A helical surface that mixes exposed hydrophobic side chains with acids and bases poses a double problem: a binder has to cover the greasy patches without burying a charge that has no partner. The target here, a four helix bundle protein from Flavobacteriaceae, has such a surface, and the binder is a 93-residue minibinder. All structures and binding effects described here are computed, not measured.

Target sequence: MNRSKSFRDLIVWKKAHQLVLEIYKITTQLPSEERFGIISQIRRRASSVHANIVEGFARSSKREKRRVYYIANATLEETRYFLILINDLNYINSEILEKQLKEVSKILNSYIKKLELSI

Starting binder: DLVRFLYRVVERQFDLADELARRYASLGMGSRGRFSFKEFLSVVLFAIARKSAGHPEISEQLRRTLERVRNADSIEDIRRIMQAFLRFLRRLA

Predicted complex (target, then binder):
């Protein structure tokens, strides 16, 4: 009987994946002048959250998992700040994506809290 | 009003970037915090430079500010540079 879990089974991964896809989609609507500025930066940050979640899942130590998940949360805040900038520059309304991002952050914080209780 | 718009954008983004830098420091990642602070503010300054094309005084000060941020060695230096730029904008308002 297989009791192993993949990172694809994590709710936080699924929601972070959807967030990345939507960020890629919405950023196609930004001015081309932002290609190597905001577009490049927000896509990189969103994808990095993805990678940090996978890395945290793969770490064997609960203390290391917690540290990597803290980094994922900080990177998620970087992503949120770029969404705020996109809105402040009047490019695109980012409120729906900001809410989705906050949901990912809440789930990630729940994972971190669970780890802290078991350390 | 362009000047007020630019001031609000820069002020908010500076505050957010500074908050993030402090968060990285609390995680023992001060070096990453400094890099992210500089990189984020550089993106902000570059983005608003295009919006100031019709105002040469602002464009020139943006160019100088961006260069100073890129060359700064510490978070404290970047704070001083950004605060000076915000004061410049406030005087024009």
């Amino acid at each position: 009987m297989n009791r192993s879990k993949s990172f694809r089974d994590l709710i936080v991964w699924k929601k972070a994946h959807q967030l990345v896809l939507e960020i890629y989609k919405i950023t196609t609507q930004l001015p081309s002048e932002e290609r190597f500025g905001i577009i490049s930066q927000i896509r990189r940050r969103a994808s990095s959250v993805h990678a940090n979640i996978v890395e945290g899942f793969a770490r064997s130590s609960k203390r290391e998992k917690r540290r990597v998940y803290y980094i994922a949360n900080a990177t998620l805040e970087e992503t949120r700040y770029f969404l705020i900038l996109i809105n402040d520059l009047n490019y695109i309304n980012s409120e729906i994506l900001e809410k989705q991002l906050k949901e990912v952050s809440k789930i990630l914080n729940s994972y971190i809290k669970k780890l802290e209780l078991s350390i | 009003d362009l000047v007020r718009f630019l001031y609000r954008v820069v002020e908010r983004q500076f505050d957010l970037a500074d908050e993030l830098a402090r968060r990285y420091a609390s995680l023992g990642m001060g070096s990453r915090g400094r890099f992210s602070f500089k990189e984020f503010l550089s993106v902000v300054l570059f983005a608003i430079a295009r919006k100031s094309a019709g105002h040469p005084e602002i464009s020139e000060q943006l160019r100088r500010t961006l260069e100073r941020v890129r060359n700064a060695d510490s978070i404290e230096d970047i704070r001083r540079i950004m605060q000076a730029f915000l004061r410049f904008l406030r005087r024009l308002a």

The binder's first helix runs along target Leu89, Asp88, Ile84, Tyr81, Glu78 and Ala74, while its second meets target Gln41, Arg44, Arg45 and Phe82. Each candidate is built on the parent sequence, the best design up to that point.

All told, the F5W/Q13F/L20T candidate is predicted to bind the target far more weakly. In helix 1, Phe13 spreads over target Tyr81, Ile84 and Leu85 but gives up glutamine's hydrogen bond to Asp88. Trp5 also leaves that aspartate, and Thr20 trades packing for a hydrogen bond to target Tyr81. Stripping partners from an acid may be the cost.

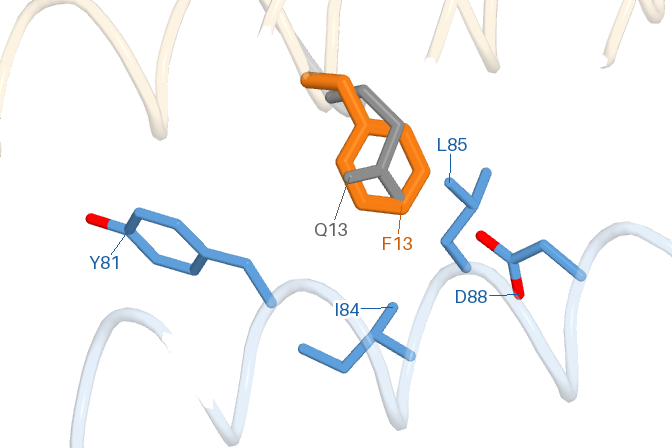
Q13F near target Tyr81, Ile84, Leu85 and Asp88, with the old side chain gray, the new one orange and target residues blue. Each close-up shows one of several predicted models, with close polar atoms joined by dashes; the text follows the consensus of the predictions, so the two can differ.

The R12M/L16F/R23F candidate should bind much less tightly than the parent sequence. Binder Phe16 keeps leucine's partners, and Phe23 gains packing on target Tyr70 and Ala74. Neutral Met12, however, cannot replace arginine's salt bridge to target Asp88, a plausible reason for the drop.

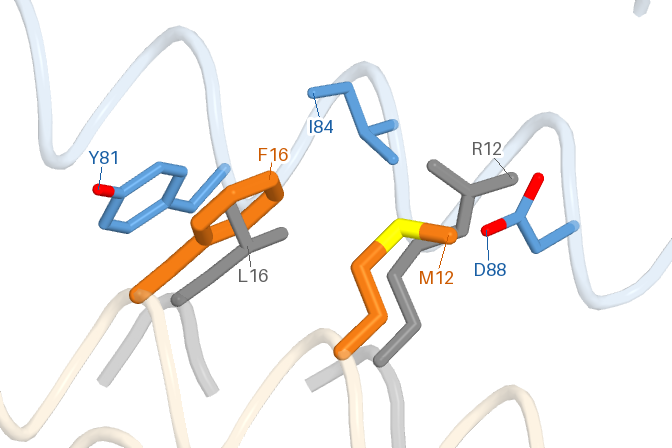
L16F and R12M beside target Tyr81, Ile84 and Asp88.

Benchmarked against the parent sequence, L20V/R50F/K51R ranks lower for predicted binding. Binder Val20 shifts from target Glu78 to Glu77. In helix 2, Phe50 lies against target Glu33 without a complementary charge, and Arg51 exchanges packing on target Leu89 and Tyr91 for a hydrogen bond to the Leu89 backbone.

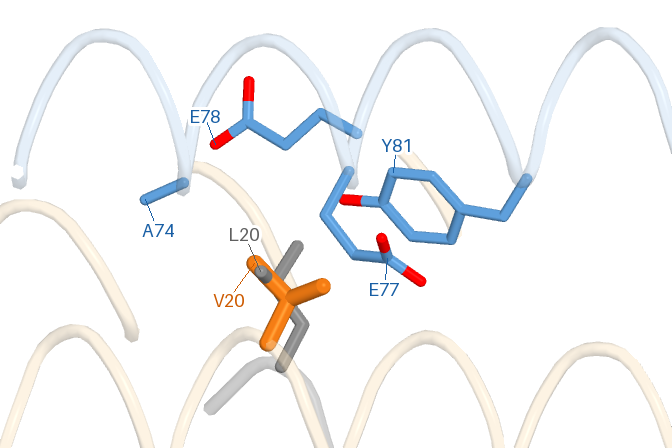
L20V with target Ala74, Glu77, Glu78 and Tyr81.

With R23F/Y24R/S31P, modelled binding is far weaker. The candidate has no reliable placement, so contacts cannot explain the result. Binder Tyr24 had packed and hydrogen-bonded against target Glu78, and a proline at 31 could disturb helix 2.

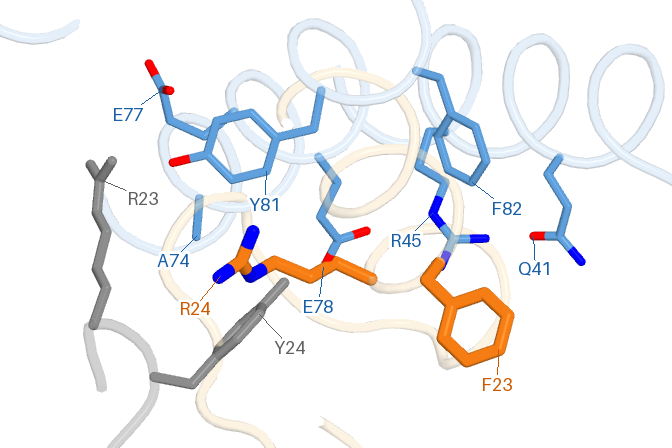
Y24R and R23F, laid onto the earlier design's pose, near target Ala74, Glu77, Glu78 and Tyr81.

The I48V/R50I/K51F candidate should bind much less tightly than its parent. None of these helix 2 side chains holds a steady contact, whereas Arg50 and Lys51 had reached target Glu33, Leu89 and Tyr91. The binder shifts and loses polar links to target Glu78 and Arg45, suggesting that the long basic residues help position it.

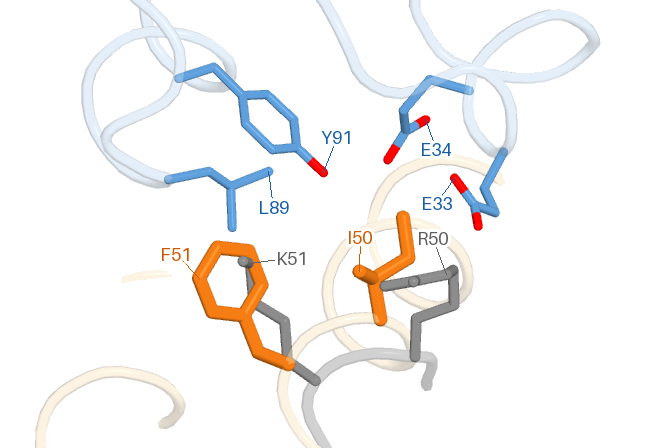
K51F and R50I near target Glu33, Glu34, Leu89 and Tyr91.

Against the parent sequence, R23F/Y24R/K51L ranks far lower for predicted binding. Binder Arg24 forms a salt bridge with target Glu78 but loses the ring's packing there and on Ala74. Phe23 finds no stable partner, Leu51 only grazes target Leu89, and binder Ser36 loses its hydrogen bond to Glu78.

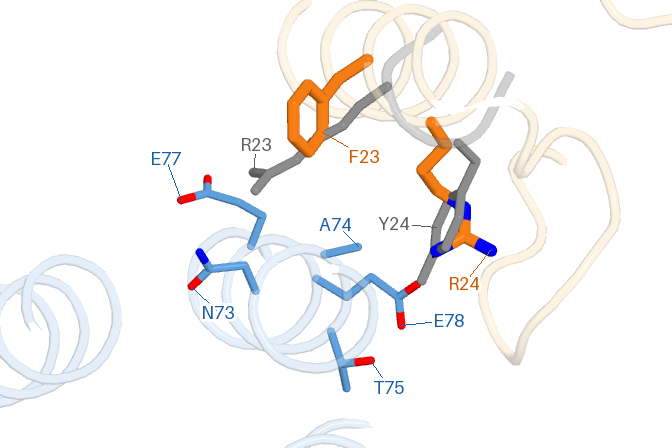
Y24R and R23F beside target Asn73, Ala74, Thr75 and Glu78.

Overall, R12Y/E19D/F46L is predicted to bind more weakly. Binder Tyr12 still packs on target Ile84, but the salt bridge to Asp88 is gone. Positions 19 and 46 make little or no contact before or after, so the missing charge is the likeliest cause.

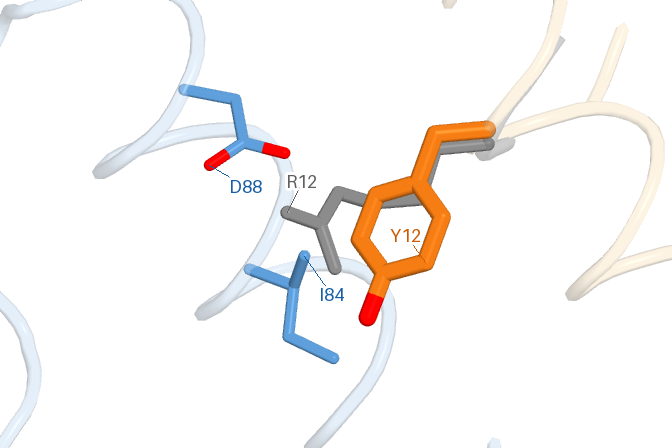
R12Y with target Ile84 and Asp88.

The L16Y/L20A/F40S candidate should bind more tightly than the parent sequence. Binder Tyr16 packs on target Tyr81 and Ile84, as leucine did. Ala20 keeps Tyr81 but leaves Glu78, and Ser40 gives up phenylalanine's packing on target Tyr81 and Phe82. Less bulk may let the helices settle differently, since binder Arg23, Tyr24 and Val43 gain contacts with target Ala74, Thr75 and Gly37, respectively. No substitution can be credited alone, and all three carry forward in the new parent sequence.

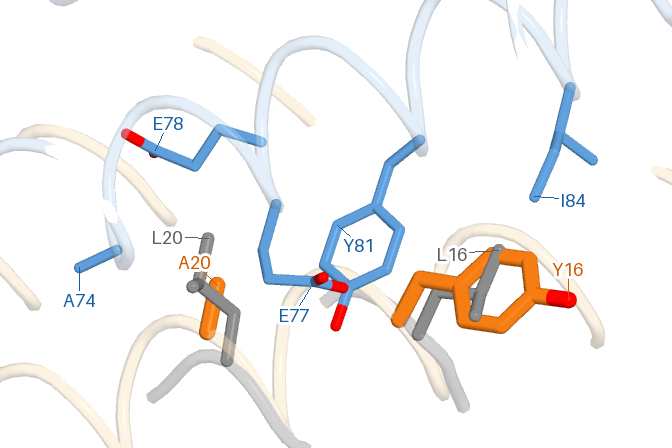
L16Y and L20A near target Glu78, Tyr81 and Ile84.

Benchmarked against this parent, Y24R/M29Q/S36N ranks far lower for predicted binding. Loop residue Gln29 still touches target Ile71, and binder Asn36 keeps serine's hydrogen bond to target Glu78. Arg24 again swaps ring packing for a salt bridge, apparently a poor exchange.

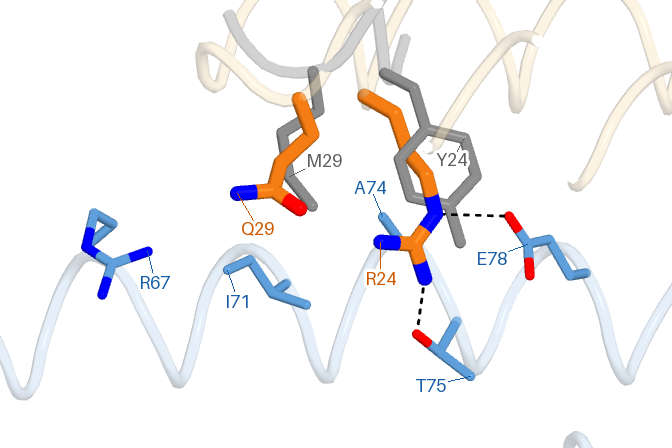
Y24R and M29Q beside target Ile71, Ala74, Thr75 and Glu78.

All told, Y16W/L27E/E39F is expected to bind far more weakly. Binder Trp16 extends its packing to target Arg80, but Glu27 largely withdraws from target Tyr70, which leucine had covered. Phe39 forfeits glutamate's hydrogen bond to target Gln41 and its salt bridges to Arg44 and Arg45. Positions 27 and 39 both look chemically mismatched.

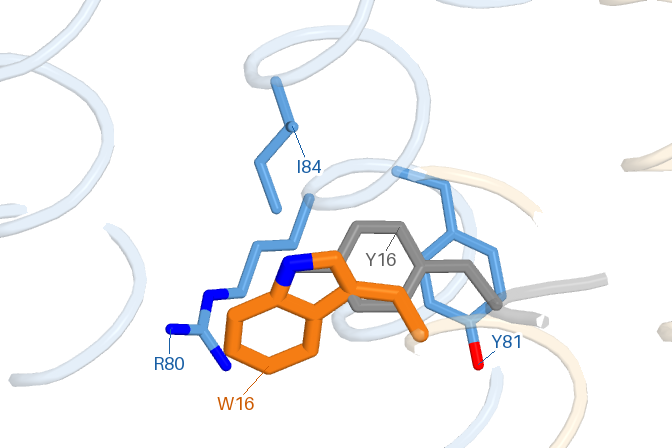
Y16W with target Arg80, Tyr81 and Ile84.

The Q13Y/Y24L/S36K candidate should bind much less tightly than its parent. Binder Tyr13 adds packing but loses glutamine's hydrogen bond, which in this parent goes to the backbone of target Tyr81. Leu24 retains only target Ala74. Lys36 pairs with target Glu78 but sits close to Arg45, where repulsion may offset the gain.

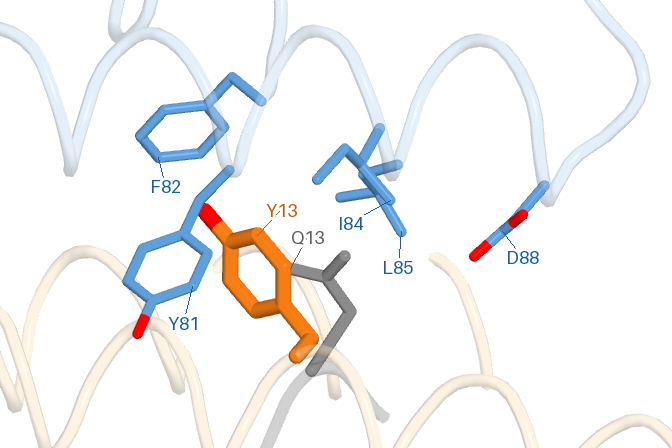
Q13Y near target Tyr81, Phe82 and Leu85.

Compared with the parent sequence, Y16L/R32P/E39D ranks lower for predicted binding. Binder Leu16 keeps tyrosine's partners, but Pro32 loses arginine's hydrogen bond to target Thr75, and the binder shifts. Asp39 holds no steady contact, perhaps because it is too short to reach as glutamate did.

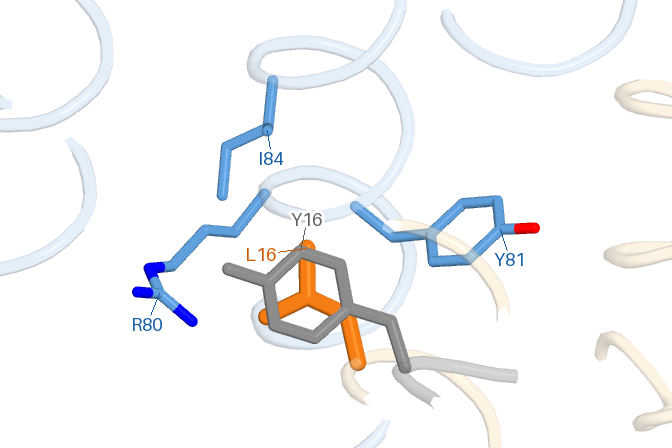
Y16L beside target Arg80, Tyr81 and Ile84.

On balance, Y16H/E19A/Y24R is predicted to bind more weakly. Binder His16 preserves packing on target Tyr81 and Ile84, while Ala19 drops a hydrogen bond to Tyr81. Arg24 once more pairs with target Glu78 at the expense of packing there and on Ala74.

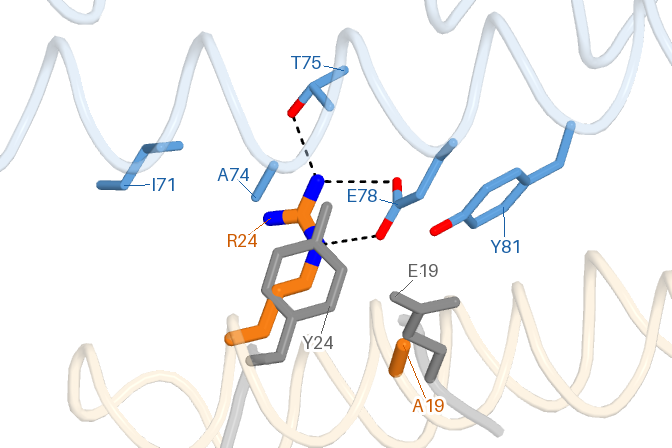
Y24R and E19A near target Ala74, Thr75, Glu78 and Tyr81.

The F5M/R23D/R32E candidate should bind less tightly than the parent sequence. Binder Met5 only brushes target Leu89, where phenylalanine had packed. The two arginine substitutions remove contacts with target Ala74 and Thr75, and their negative charges probably suit the nearby acidic stretch poorly.

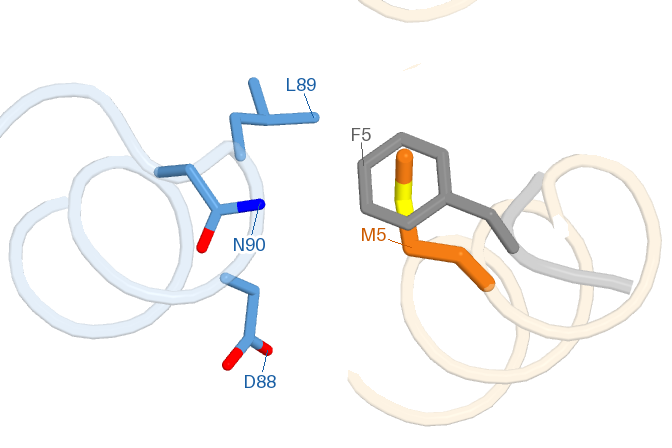
F5M with target Asp88, Leu89 and Asn90.

Benchmarked against its parent, Y16A/S36D/V43W ranks far lower for predicted binding. No dependable pose emerges, so explanations are tentative. Binder Ala16 removes a ring, Asp36 would face the like charge of target Glu78, and Trp43 may overfill valine's niche among target Gly37, Ile38, Gln41 and Phe82.

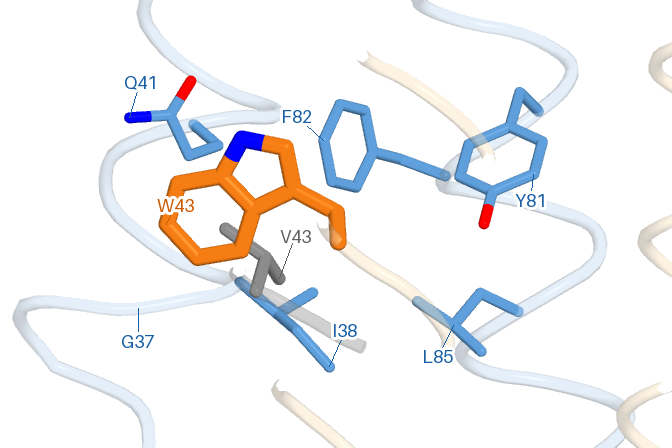
V43W near target Gly37, Ile38, Gln41 and Phe82.

With Q13F/Y16V/R23Y, modelled binding is weaker. Binder Tyr23 adds packing on target Asn73, but Val16 moves off target Ile84 toward Arg80. Phe13 loses both Leu85 packing and the Tyr81 backbone hydrogen bond on the target, the latter something a phenyl ring cannot supply.

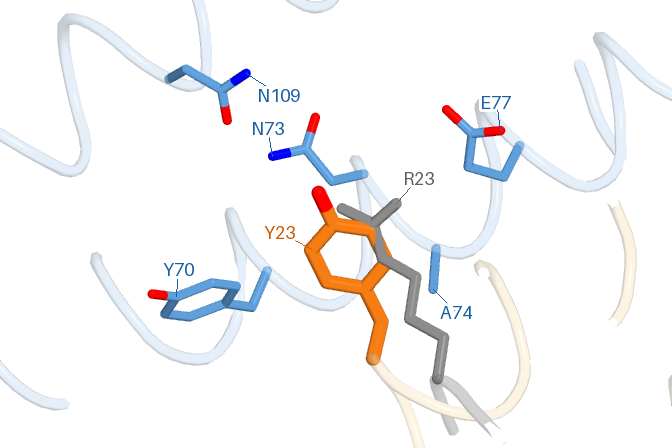
R23Y beside target Tyr70, Asn73, Ala74 and Glu77.

The R23Y/S36V/R50M candidate should bind much less tightly than the parent sequence. Binder Tyr23 keeps target Ala74, but Val36 loses the hydrogen bond to target Glu78, and Met50 loses the salt bridge to target Glu33. Both acids now meet nonpolar side chains, probably an unfavorable arrangement.

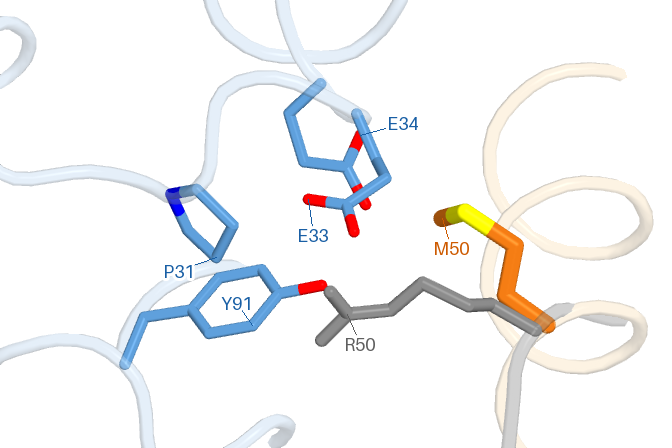
R50M near target Glu33, Glu34 and Tyr91.

Set against its parent, Y16Q/E39D/V44M ranks lower for predicted binding. Binder Met44 improves contact with target Leu85, but Gln16 no longer packs on target Tyr81. The shorter Asp39 keeps its salt bridge to target Arg45 while losing Gln41 and Arg44.

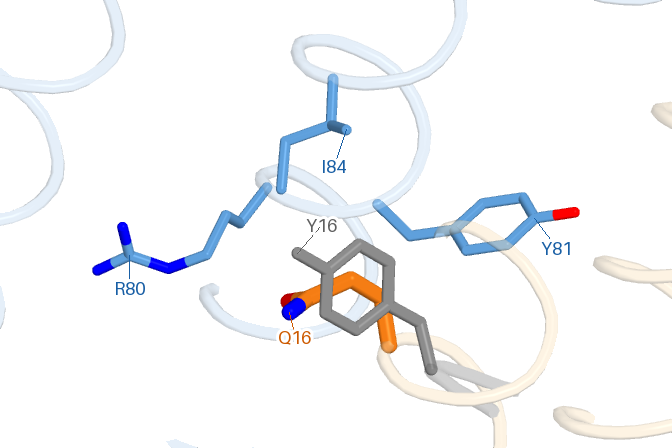
Y16Q with target Arg80, Tyr81 and Ile84.

All told, E19T/Y24F/S36N is predicted to bind more strongly. Binder Phe24 keeps the ring on target Ala74 and Glu78 without tyrosine's hydrogen bonds, and Thr19 gives up the bond to target Tyr81. Asn36 hydrogen-bonds to both target Arg44 and Glu78, and binder Ser40 bonds to target Arg45, although Glu39 loses its salt bridge there. A neutral amide plausibly suits these mixed charges, but S36N also appeared in a much weaker candidate alongside Y24R and M29Q, so the gain belongs to the combination. All three substitutions are kept.

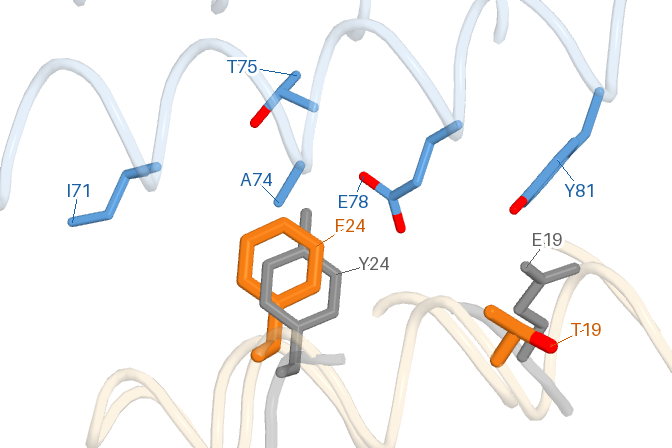
Y24F and E19T near target Ala74, Thr75, Glu78 and Tyr81.

This candidate is the best overall. It carries L16Y, E19T, L20A, Y24F, S36N and F40S, has a confidently modelled interface, and is predicted to bind better than the starting design.

Final binder: DLVRFLYRVVERQFDYADTAARRFASLGMGSRGRFNFKESLSVVLFAIARKSAGHPEISEQLRRTLERVRNADSIEDIRRIMQAFLRFLRRLA

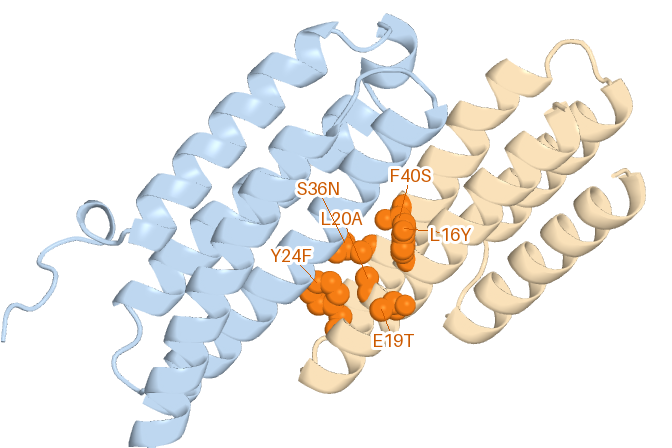
The final complex, with the target pale blue, the binder pale orange and side chains that differ from the start as orange spheres.

Because substitutions came in groups, the preferences of single positions are inferences. The predictions favor aromatic rings at binder position 16, over target Tyr81 and Ile84, and at 24, over target Ala74 and Glu78, with small residues at 20 and 40. Hydrophobic Phe5, Leu27 and Val43 cover target Leu89, Tyr70 and the Ile38/Phe82 niche, respectively.

Around that packing, they favor matched polar groups on the binder: Arg12 for target Asp88, Gln13 for the Tyr81 backbone, a neutral hydrogen-bonding residue at 36 between Arg44 and Glu78, Glu39 for Gln41, and Arg50 for Glu33 and Glu34. They disfavor arginine at binder position 24, aromatics at 13, a charge at 36, a shorter acid at 39, and nonpolar replacements for side chains that partner the target's acids.